# Mutations in a nanobody directed at a YCII-related domain

The binder covers a helical surface of a bacterial YCII-related domain-containing protein, where acidic side chains and glutamines lie among alanines and phenylalanines. It is a 115-residue nanobody (VHH), numbered sequentially along the chain rather than by an antibody scheme.

Target sequence: MFIANLTYVKEISEVDRFINEHNAFLDRFYAADKFICSGRKVPRTGGIILINAKDRTELDEIIAQDPFFQNGVAKYEIIEFAPTKFAPEFWRLFGE

Starting binder sequence: QVQLQESGGGLVQAGGSLRLSCAASGSTVSKGSVTWYRQAPGKQREWVATMLSSGSIFYASSVEGRFTLSRDNAKNTVYLQMNSLKPEDTAVYYCNLFEGMQLYWGQGTQVTVSS

Computed backbone of the complex, before any changes:
């Protein structure tokens, strides 16, 4: 499982030009059961996405779809971890 | 050096079909992910469909059931079969390849659907 830590590298006004396309990207991968949750960092310096991708290759290919990545308005940092405990509702996202 | 060439665009009547091709040189489409985007005049670029290197395929809801992605590894080409075309499908269609941590774009091919 992966945590994507996005950090904005442009002004918020520039980031906001792509926010609708970014939200469509998120919706796509929520519908595909790849994204578990996401949100803005507090303060608003970027965002976090919790990602259930098969491996780093799939993760990188998913990230490449993000308009924030494509337009250079955010930098991605990736943390991989092996989950060992789950809230009951999370288990449905790891397959059967 | 990687190059992408889109082809297969043109003028078609509503309800008709077209097949777009994205041919790659200098890279291998099966080792990367290929995405189709489209952009109509005065509108933001819209995601259409993606094939991951694994072969997993995702479609935009506006085209699901009408458009089909496929890959021919021998020709190093990805196809977008577009059926039941509507006037709102009119756009320039671009392919994008993500391979080797790099993004590559084609020049686009025009699709025009008349009513």
């Amino acid at each position: 499982m992966f945590i994507a830590n996005l950090t904005y590298v442009k002004e918020i006004s520039e980031v906001d030009r792509f926010i609708n396309e970014h939200n469509a990207f998120l919706d796509r991968f929520y519908a595909a059961d790849k994204f578990i949750c996401s949100g803005r960092k507090v303060p608003r310096t970027g965002g976090i996405i919790l990602i259930n991708a098969k491996d780093r290759t799939e993760l990188d290919e998913i990230i490449a779809q993000d308009p924030f990545f494509q337009n250079g308005v955010a930098k991605y940092e990736i943390i991989e971890f092996a989950p060992t405990k789950f809230a009951p509702e999370f288990w449905r996202l790891f397959g059967e | 050096q990687v190059q992408l060439q889109e082809s297969g665009g043109g003028l078609v009547q509503a309800g008709g079909s077209l097949r777009l091709s994205c041919a790659a040189s200098g890279s291998t489409v099966s080792k990367g992910s290929v995405t189709w985007y489209r952009q109509a005049p005065g509108k933001q670029r819209e995601w259409v469909a993606t094939m991951l290197s694994s072969g997993s395929i995702f479609y935009a809801s506006s085209v699901e059931g009408r458009f089909t992605l496929s890959r021919d590894n021998a020709k190093n080409t990805v196809y977008l079969q577009m059926n039941s075309l509507k006037p709102e499908d009119t756009a320039v269609y671009y392919c994008n390849l993500f391979e080797g941590m790099q993004l590559y774009w084609g020049q686009g091919t025009q699709v025009t659907v008349s009513s």

All structures and effects on binding are computed predictions, not measurements. Each trial applies script-chosen mutations to the parent, the best design up to that point, and is compared with it.

In the starting model, the binder's CDR1 and CDR2 meet target Ala32, Glu58, Glu61 and Gln65, while CDR3 lies along Asp60, Glu61, Ala64, Phe69 and Gln70. In the binder's framework, Trp47 rests against target Arg28, and Tyr37 and Arg45 hydrogen-bond to target Gln70.

## Trial 1: F58R/F98L

F58R/F98L is a large predicted loss for binding. In the parent, CDR2 Phe58 touches target Ala32, and CDR3 Phe98 lies across target Asp60, Glu61 and Ala64. The variant cannot be placed reliably on the target. Charge beside a nonpolar methyl group or reduced coverage of the helix could be responsible, but the effects are not separated.

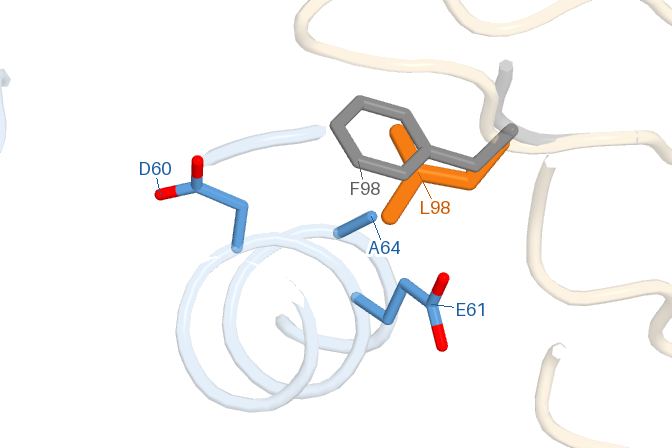
F98L laid onto the parent's pose beside target Asp60, Glu61 and Ala64, with the old side chain gray, the new one orange and target residues blue. Here and below, any dashes link polar atoms that lie close in one sampled model; the description keeps to bonds found in a majority of the models.

## Trial 2: S33A/M101G

Introduced into this binder, S33A/M101G is a predicted improvement for binding. In CDR1, Ala33 keeps the contact that serine made with target Glu61. In CDR3, Gly101 gives up methionine's contact with target Asp60 and finds no stable replacement. Neither the hydroxyl nor the methionine side chain appears essential, although the contacts do not explain the gain. Both mutations are carried forward.

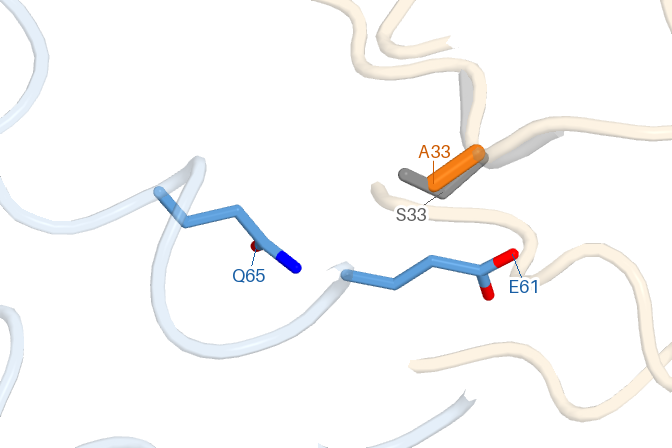
S33A with target Glu61 and Gln65.

## Trial 3: S53H/F98H

S53H/F98H is predicted to weaken binding greatly. The parent's CDR2 Ser53 hydrogen-bonds to target Glu61 through both backbone and side chain, while its Phe98 covers target Asp60, Glu61, Ala64 and now Phe69. With both histidines, the binding position is uncertain. Imidazole is bulkier than serine's side chain and more polar than a phenyl ring, so either site may be mismatched.

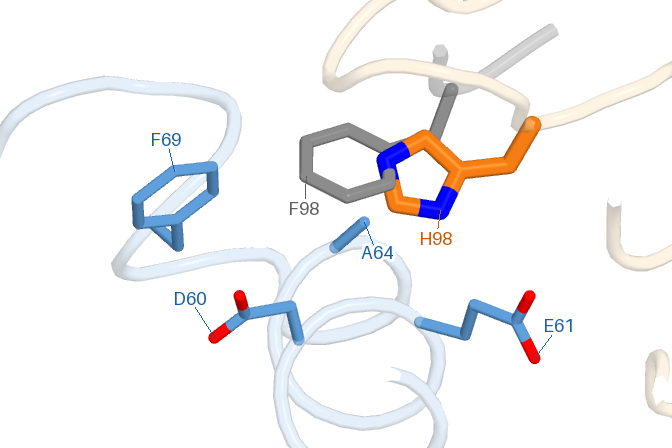
F98H with target Asp60, Glu61, Ala64 and Phe69.

## Trial 4: G32Y/L52Y

For G32Y/L52Y, computed binding falls far below the parent's. Before mutation, CDR1 Gly32 grazes target Glu61 and CDR2 Leu52 rests against target Glu58. No dependable complex emerges afterward. A ring may not fit in place of glycine, or the hydroxyl of Tyr52 may be poorly accommodated; the pair cannot distinguish these possibilities.

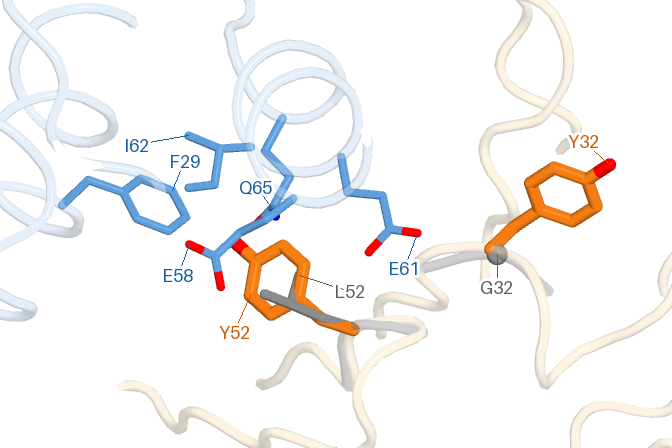
L52Y and G32Y laid onto the parent's pose, with target Phe29, Glu58, Glu61, Ile62 and Gln65.

## Trial 5: L52G

L52G produces much weaker predicted binding. It removes the binder side chain that meets target Glu58, and the model no longer settles on an arrangement. This single mutation suggests that position 52 needs bulk, either to fill the interface or to restrain CDR2, which glycine would make more flexible.

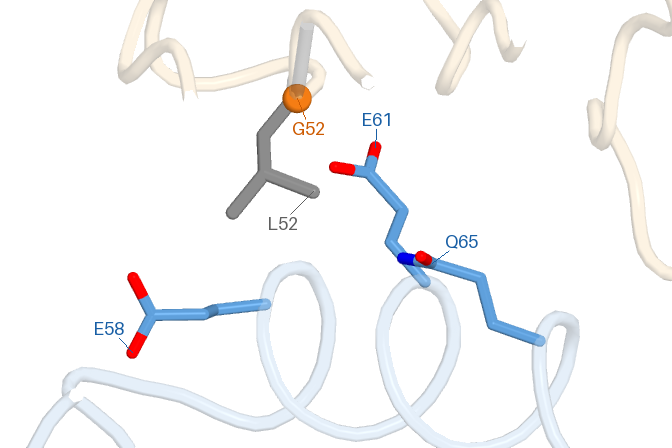
L52G laid onto the parent's pose, with target Glu58, Glu61 and Gln65.

## Trial 6: L52R/S54D

With L52R/S54D, the binder is expected to be a far looser partner. In the parent's CDR2, Leu52 contacts target Glu58 and Ser54 lightly brushes target Lys54. Each new charge is opposite to that of its target neighbor, yet the variant has no well-defined placement. Nearby opposite charges may not repay the cost of removing charged groups from water.

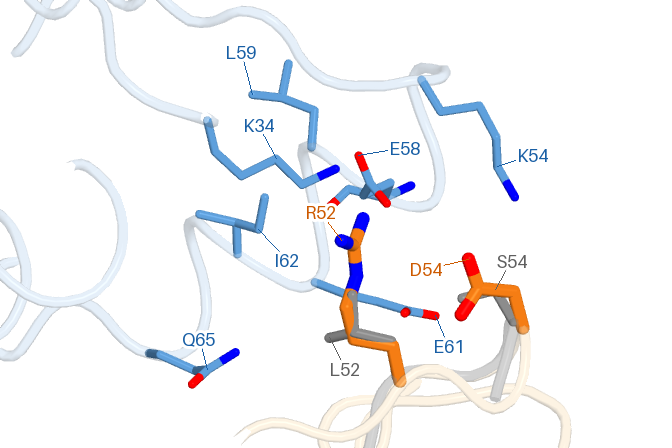
L52R and S54D laid onto the parent's pose, with target Lys34, Lys54, Glu58, Leu59, Glu61, Ile62 and Gln65.

## Trial 7: F98P/L103F

F98P/L103F is a major loss for modelled binding. Both sites are in CDR3, where the parent's Phe98 spans target Asp60, Glu61, Ala64 and Phe69, and its Leu103 meets target Phe69 and Gln70. The variant's contacts cannot be assigned with confidence. Proline removes the aromatic face and constrains the backbone, while Phe103 adds bulk, and either could disturb the loop.

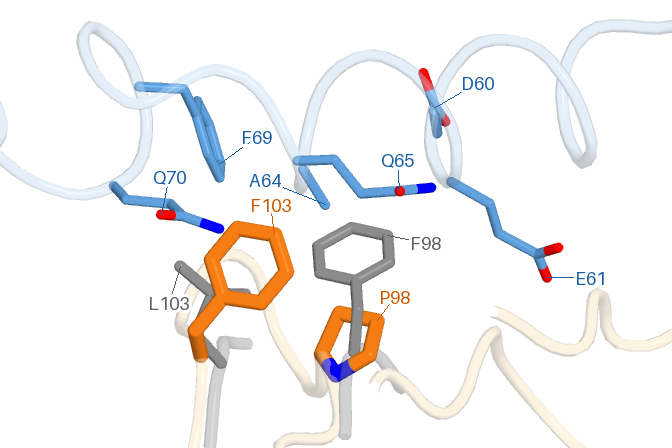
F98P and L103F laid onto the parent's pose, with target Asp60, Glu61, Ala64, Gln65, Phe69 and Gln70.

## Trial 8: G32A/L103N

In this binder, G32A/L103N is a predicted setback for binding. Binder Ala32 grazes target Glu61 just as glycine did. Where Leu103 sat firmly against target Phe69 and Gln70, Asn103 only skims those residues and Ala64. A polar amide plausibly suits the target's phenyl ring less well than leucine does, though G32A may contribute.

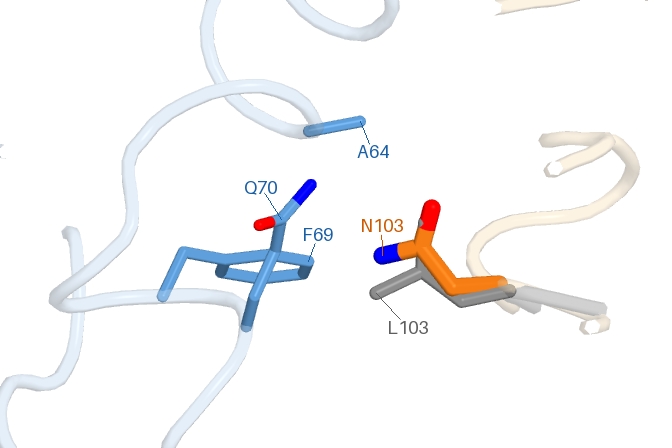
L103N with target Ala64, Phe69 and Gln70.

## Trial 9: G32A/L103H

G32A/L103H sharply weakens predicted binding. Binder Ala32 again makes only marginal contact with target Glu61. His103 trades leucine's contacts with target Phe69 and Gln70 for packing against Ala64 and a hydrogen bond to its backbone. Binder Ser54 gains a hydrogen bond to target Glu58, but Tyr37 loses its bond to target Gln70, and Phe98 leaves target Asp60.

Because trial 8 shares G32A, histidine appears less suitable than asparagine at 103. The new hydrogen bonds seemingly do not offset the displaced contacts.

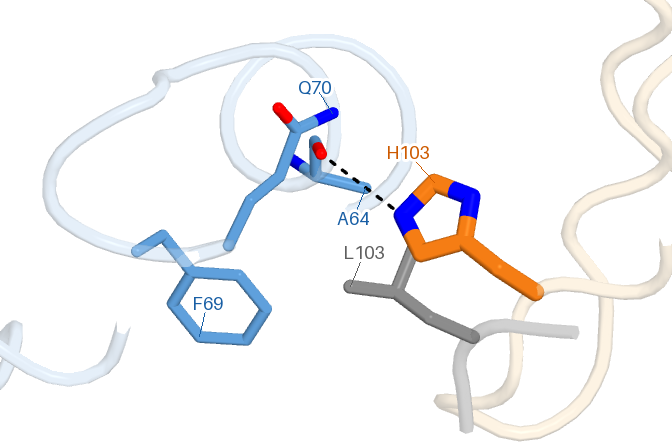
L103H with target Ala64, Phe69 and Gln70.

## Trial 10: T50S/F58L

For T50S/F58L, computed binding shows a gain over the parent. In CDR2, Ser50 retains threonine's hydrogen bond to target Gln65 while shedding its packing there. Leu58 reaches target Arg28 and Phe29 as well as Ala32, which phenylalanine already touched. In the framework, Arg45 gains a salt bridge with target Glu21, and Trp105 settles against target Gln70.

The smaller side chains may let the binder seat more closely, but neither can be credited alone. Both are carried forward.

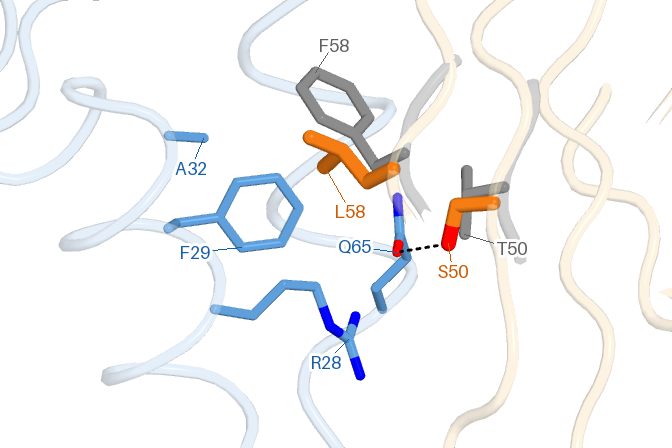
F58L and T50S with target Arg28, Phe29, Ala32 and Gln65.

## Trial 11: F98L/L103K

F98L/L103K yields far weaker binding in the prediction. It replaces the binder's ring over target Asp60, Glu61 and Ala64, and puts a charge where leucine meets target Phe69 and Gln70. The resulting complex is too uncertain to interpret. Leu98 also featured in the large loss of trial 1, but again it has a companion mutation.

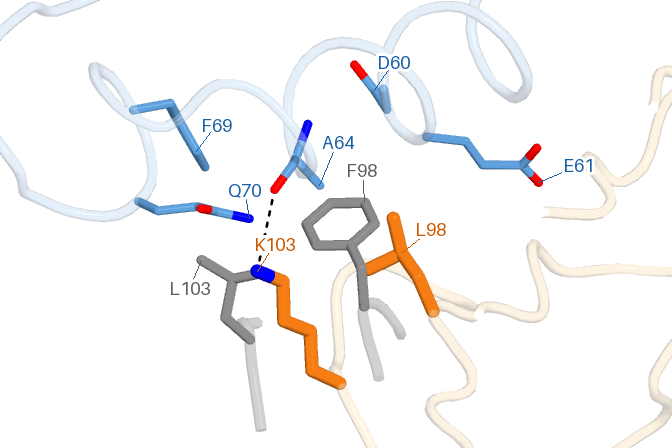
F98L and L103K with target Asp60, Glu61, Ala64, Phe69 and Gln70.

## Trial 12: F98S

With F98S, the target is predicted to find the binder a much looser partner. Serine scarcely reaches target Asp60, Glu61 and Ala64, which phenylalanine covered. The binder also loses the Arg45 salt bridge to target Glu21, the Leu103 contact with target Phe69 and the Trp105 contact with target Gln70. This isolated change suggests that the ring supports the seating of the wider interface.

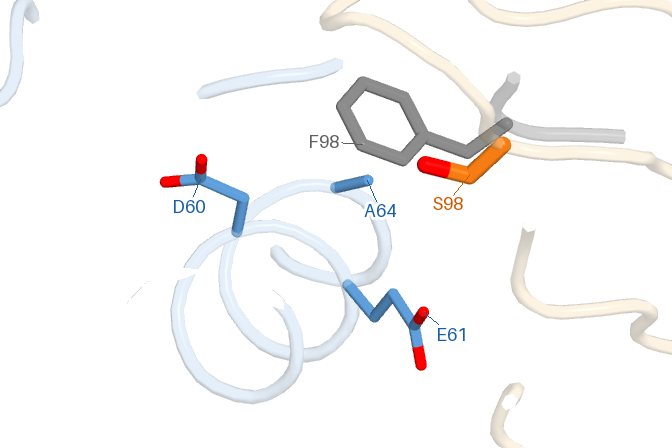
F98S with target Asp60, Glu61 and Ala64.

## Trial 13: S50V/S53N

S50V/S53N is a large loss for predicted binding. Binder Val50 touches target Gln65 but lacks a hydroxyl to bond with it, and Asn53 keeps only the backbone hydrogen bond to target Glu61. Binder Thr35 and Trp47 now bond to target Gln65, yet the Arg45 salt bridge, the Leu103 contact with target Phe69 and the Trp105 contact with target Gln70 disappear. Either serine hydroxyl, or both, may help position CDR2.

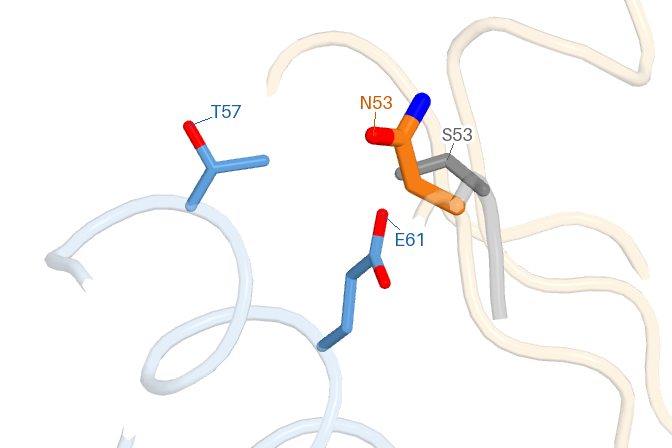
S53N with target Thr57 and Glu61.

## Trial 14: A33G/N96Y

Introducing A33G/N96Y is a setback for modelled binding. Binder Gly33 retains only a trace of alanine's contact with target Glu61, and CDR3 Tyr96, despite its size, merely grazes target Gln70 as asparagine did. Binder Arg45 gains packing with target Glu21, while Leu52 packing and a Ser54 hydrogen bond appear at target Glu58. However, binder Leu103 leaves target Phe69 and Trp105 leaves target Gln70, suggesting an unfavorable shift that either mutation could cause.

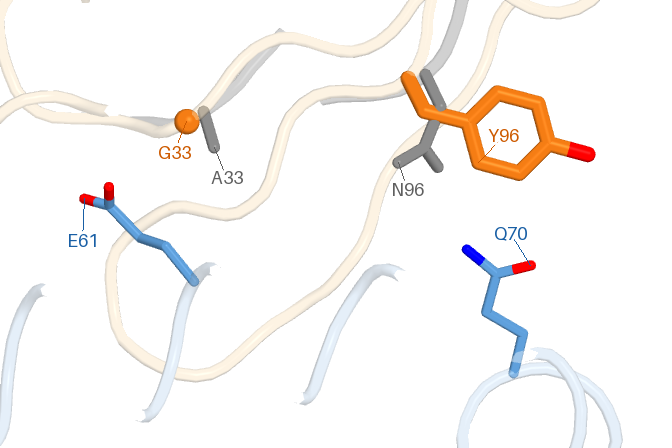
A33G and N96Y with target Glu61 and Gln70.

## Trial 15: L52F

L52F is predicted to strengthen binding. In this parent, Leu52 only brushes target Glu58, Glu61 and Gln65. Phenylalanine lies against Glu61 and reaches the target's hydrophobic Phe29 and Ile62, apparently filling a nonpolar patch that leucine leaves open. This fits the loss with glycine. The loss with tyrosine in trial 4 could reflect its hydroxyl, the accompanying G32Y or the different parent. L52F is carried forward.

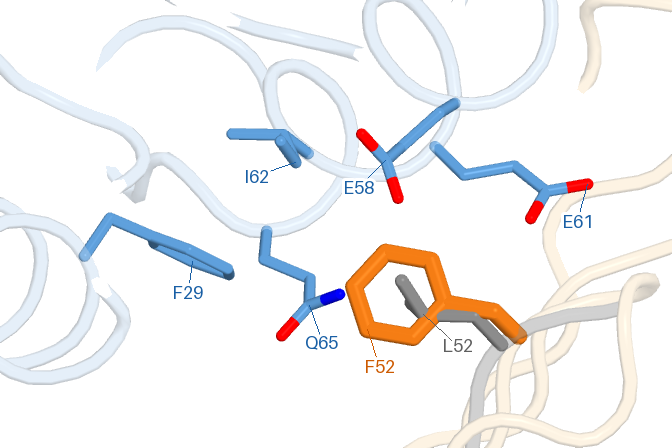
L52F with target Phe29, Glu58, Glu61, Ile62 and Gln65.

## Trial 16: F98I

For F98I, computed binding is far poorer than the parent's. Isoleucine keeps the contact with target Ala64 but not those with Asp60 and Glu61. As with F98S, the binder's Arg45 salt bridge is lost, along with Leu103 against target Phe69 and Trp105 against target Gln70. Hydrophobicity alone thus seems insufficient, and the ring's reach and flat shape probably matter.

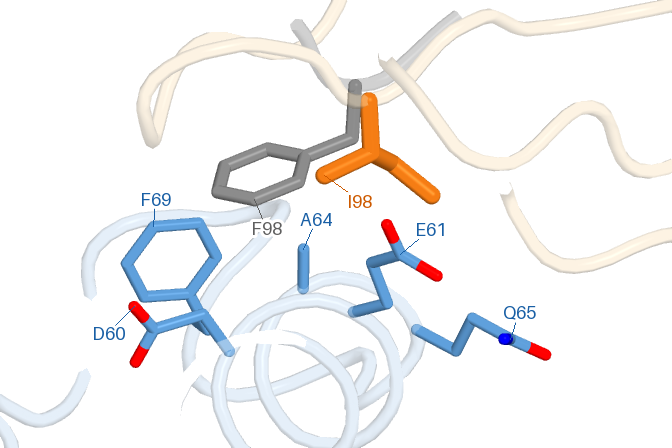
F98I with target Asp60, Glu61, Ala64, Gln65 and Phe69.

## Trial 17: S53T/L103F

S53T/L103F produces substantially weaker predicted binding. Binder Thr53 preserves serine's hydrogen bonding to target Glu61 and adds packing, while Phe103 meets target Ala64, Phe69 and Gln70 as leucine did. These local contacts do not explain the loss. Farther away, binder Arg45 loses its salt bridge to target Glu21 and its hydrogen bond to target Gln70, and Trp105 also leaves Gln70. Added bulk at either site may push the framework out of position.

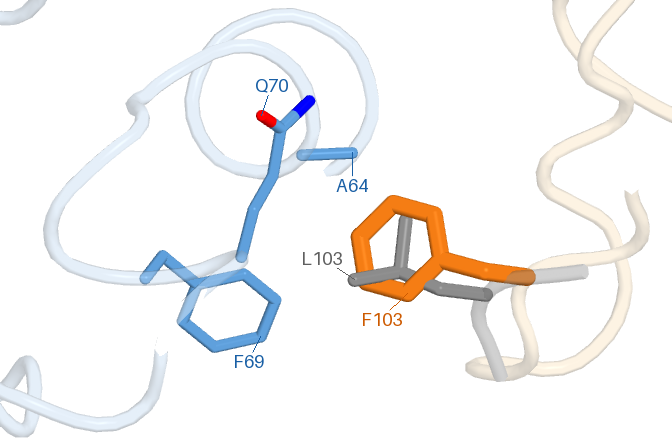
L103F with target Ala64, Phe69 and Gln70.

## The resulting design

The best design overall comes from trial 15 and carries S33A/T50S/L52F/F58L/M101G. Its modelled interface is confident, and its predicted binding is far better than that of the starting nanobody.

Final binder sequence: QVQLQESGGGLVQAGGSLRLSCAASGSTVSKGAVTWYRQAPGKQREWVASMFSSGSILYASSVEGRFTLSRDNAKNTVYLQMNSLKPEDTAVYYCNLFEGGQLYWGQGTQVTVSS

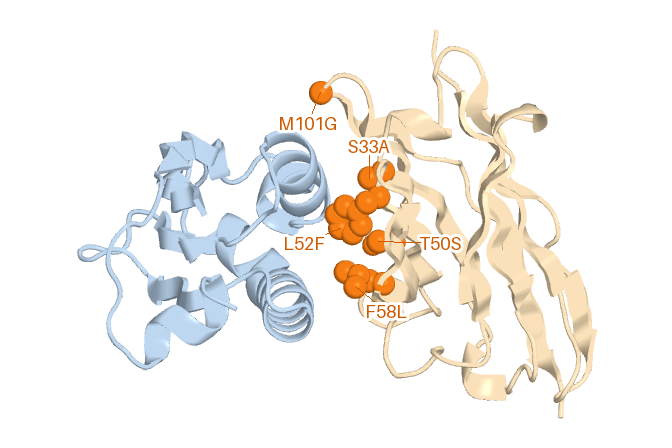
The final complex, with the target pale blue, the binder pale orange and side chains that differ from the start as orange spheres.

## What the predictions favor at this surface

The predictions favor phenylalanine at binder position 98, across target Asp60, Glu61 and Ala64, and at 52, against target Phe29, Glu61 and Ile62. Single mutations support both choices.

The other preferences rest on paired mutations. Small hydroxyl-bearing residues suit binder positions 50 and 53, with serines bonding to target Gln65 and Glu61, respectively. Leucine suits 58, beside target Phe29 and Ala32, and 103, beside target Ala64, Phe69 and Gln70. Alanine serves at 33, and 101 needs no side chain.

The binder's framework completes the modelled interface: Gln44 meets target Asn20 and Glu21, Arg45 forms a salt bridge with Glu21, Trp47 rests on Arg28, and Tyr37, Arg45 and Trp105 converge on Gln70.

The predictions argue against replacing binder Phe98 or stripping the side chain from 52. More tentatively, they disfavor charge at 52 or 58, larger residues at 32 or 53, and polar or aromatic residues at 103. A new hydrogen bond appears to be a poor trade when it comes with lost contacts at target Phe69 and Gln70.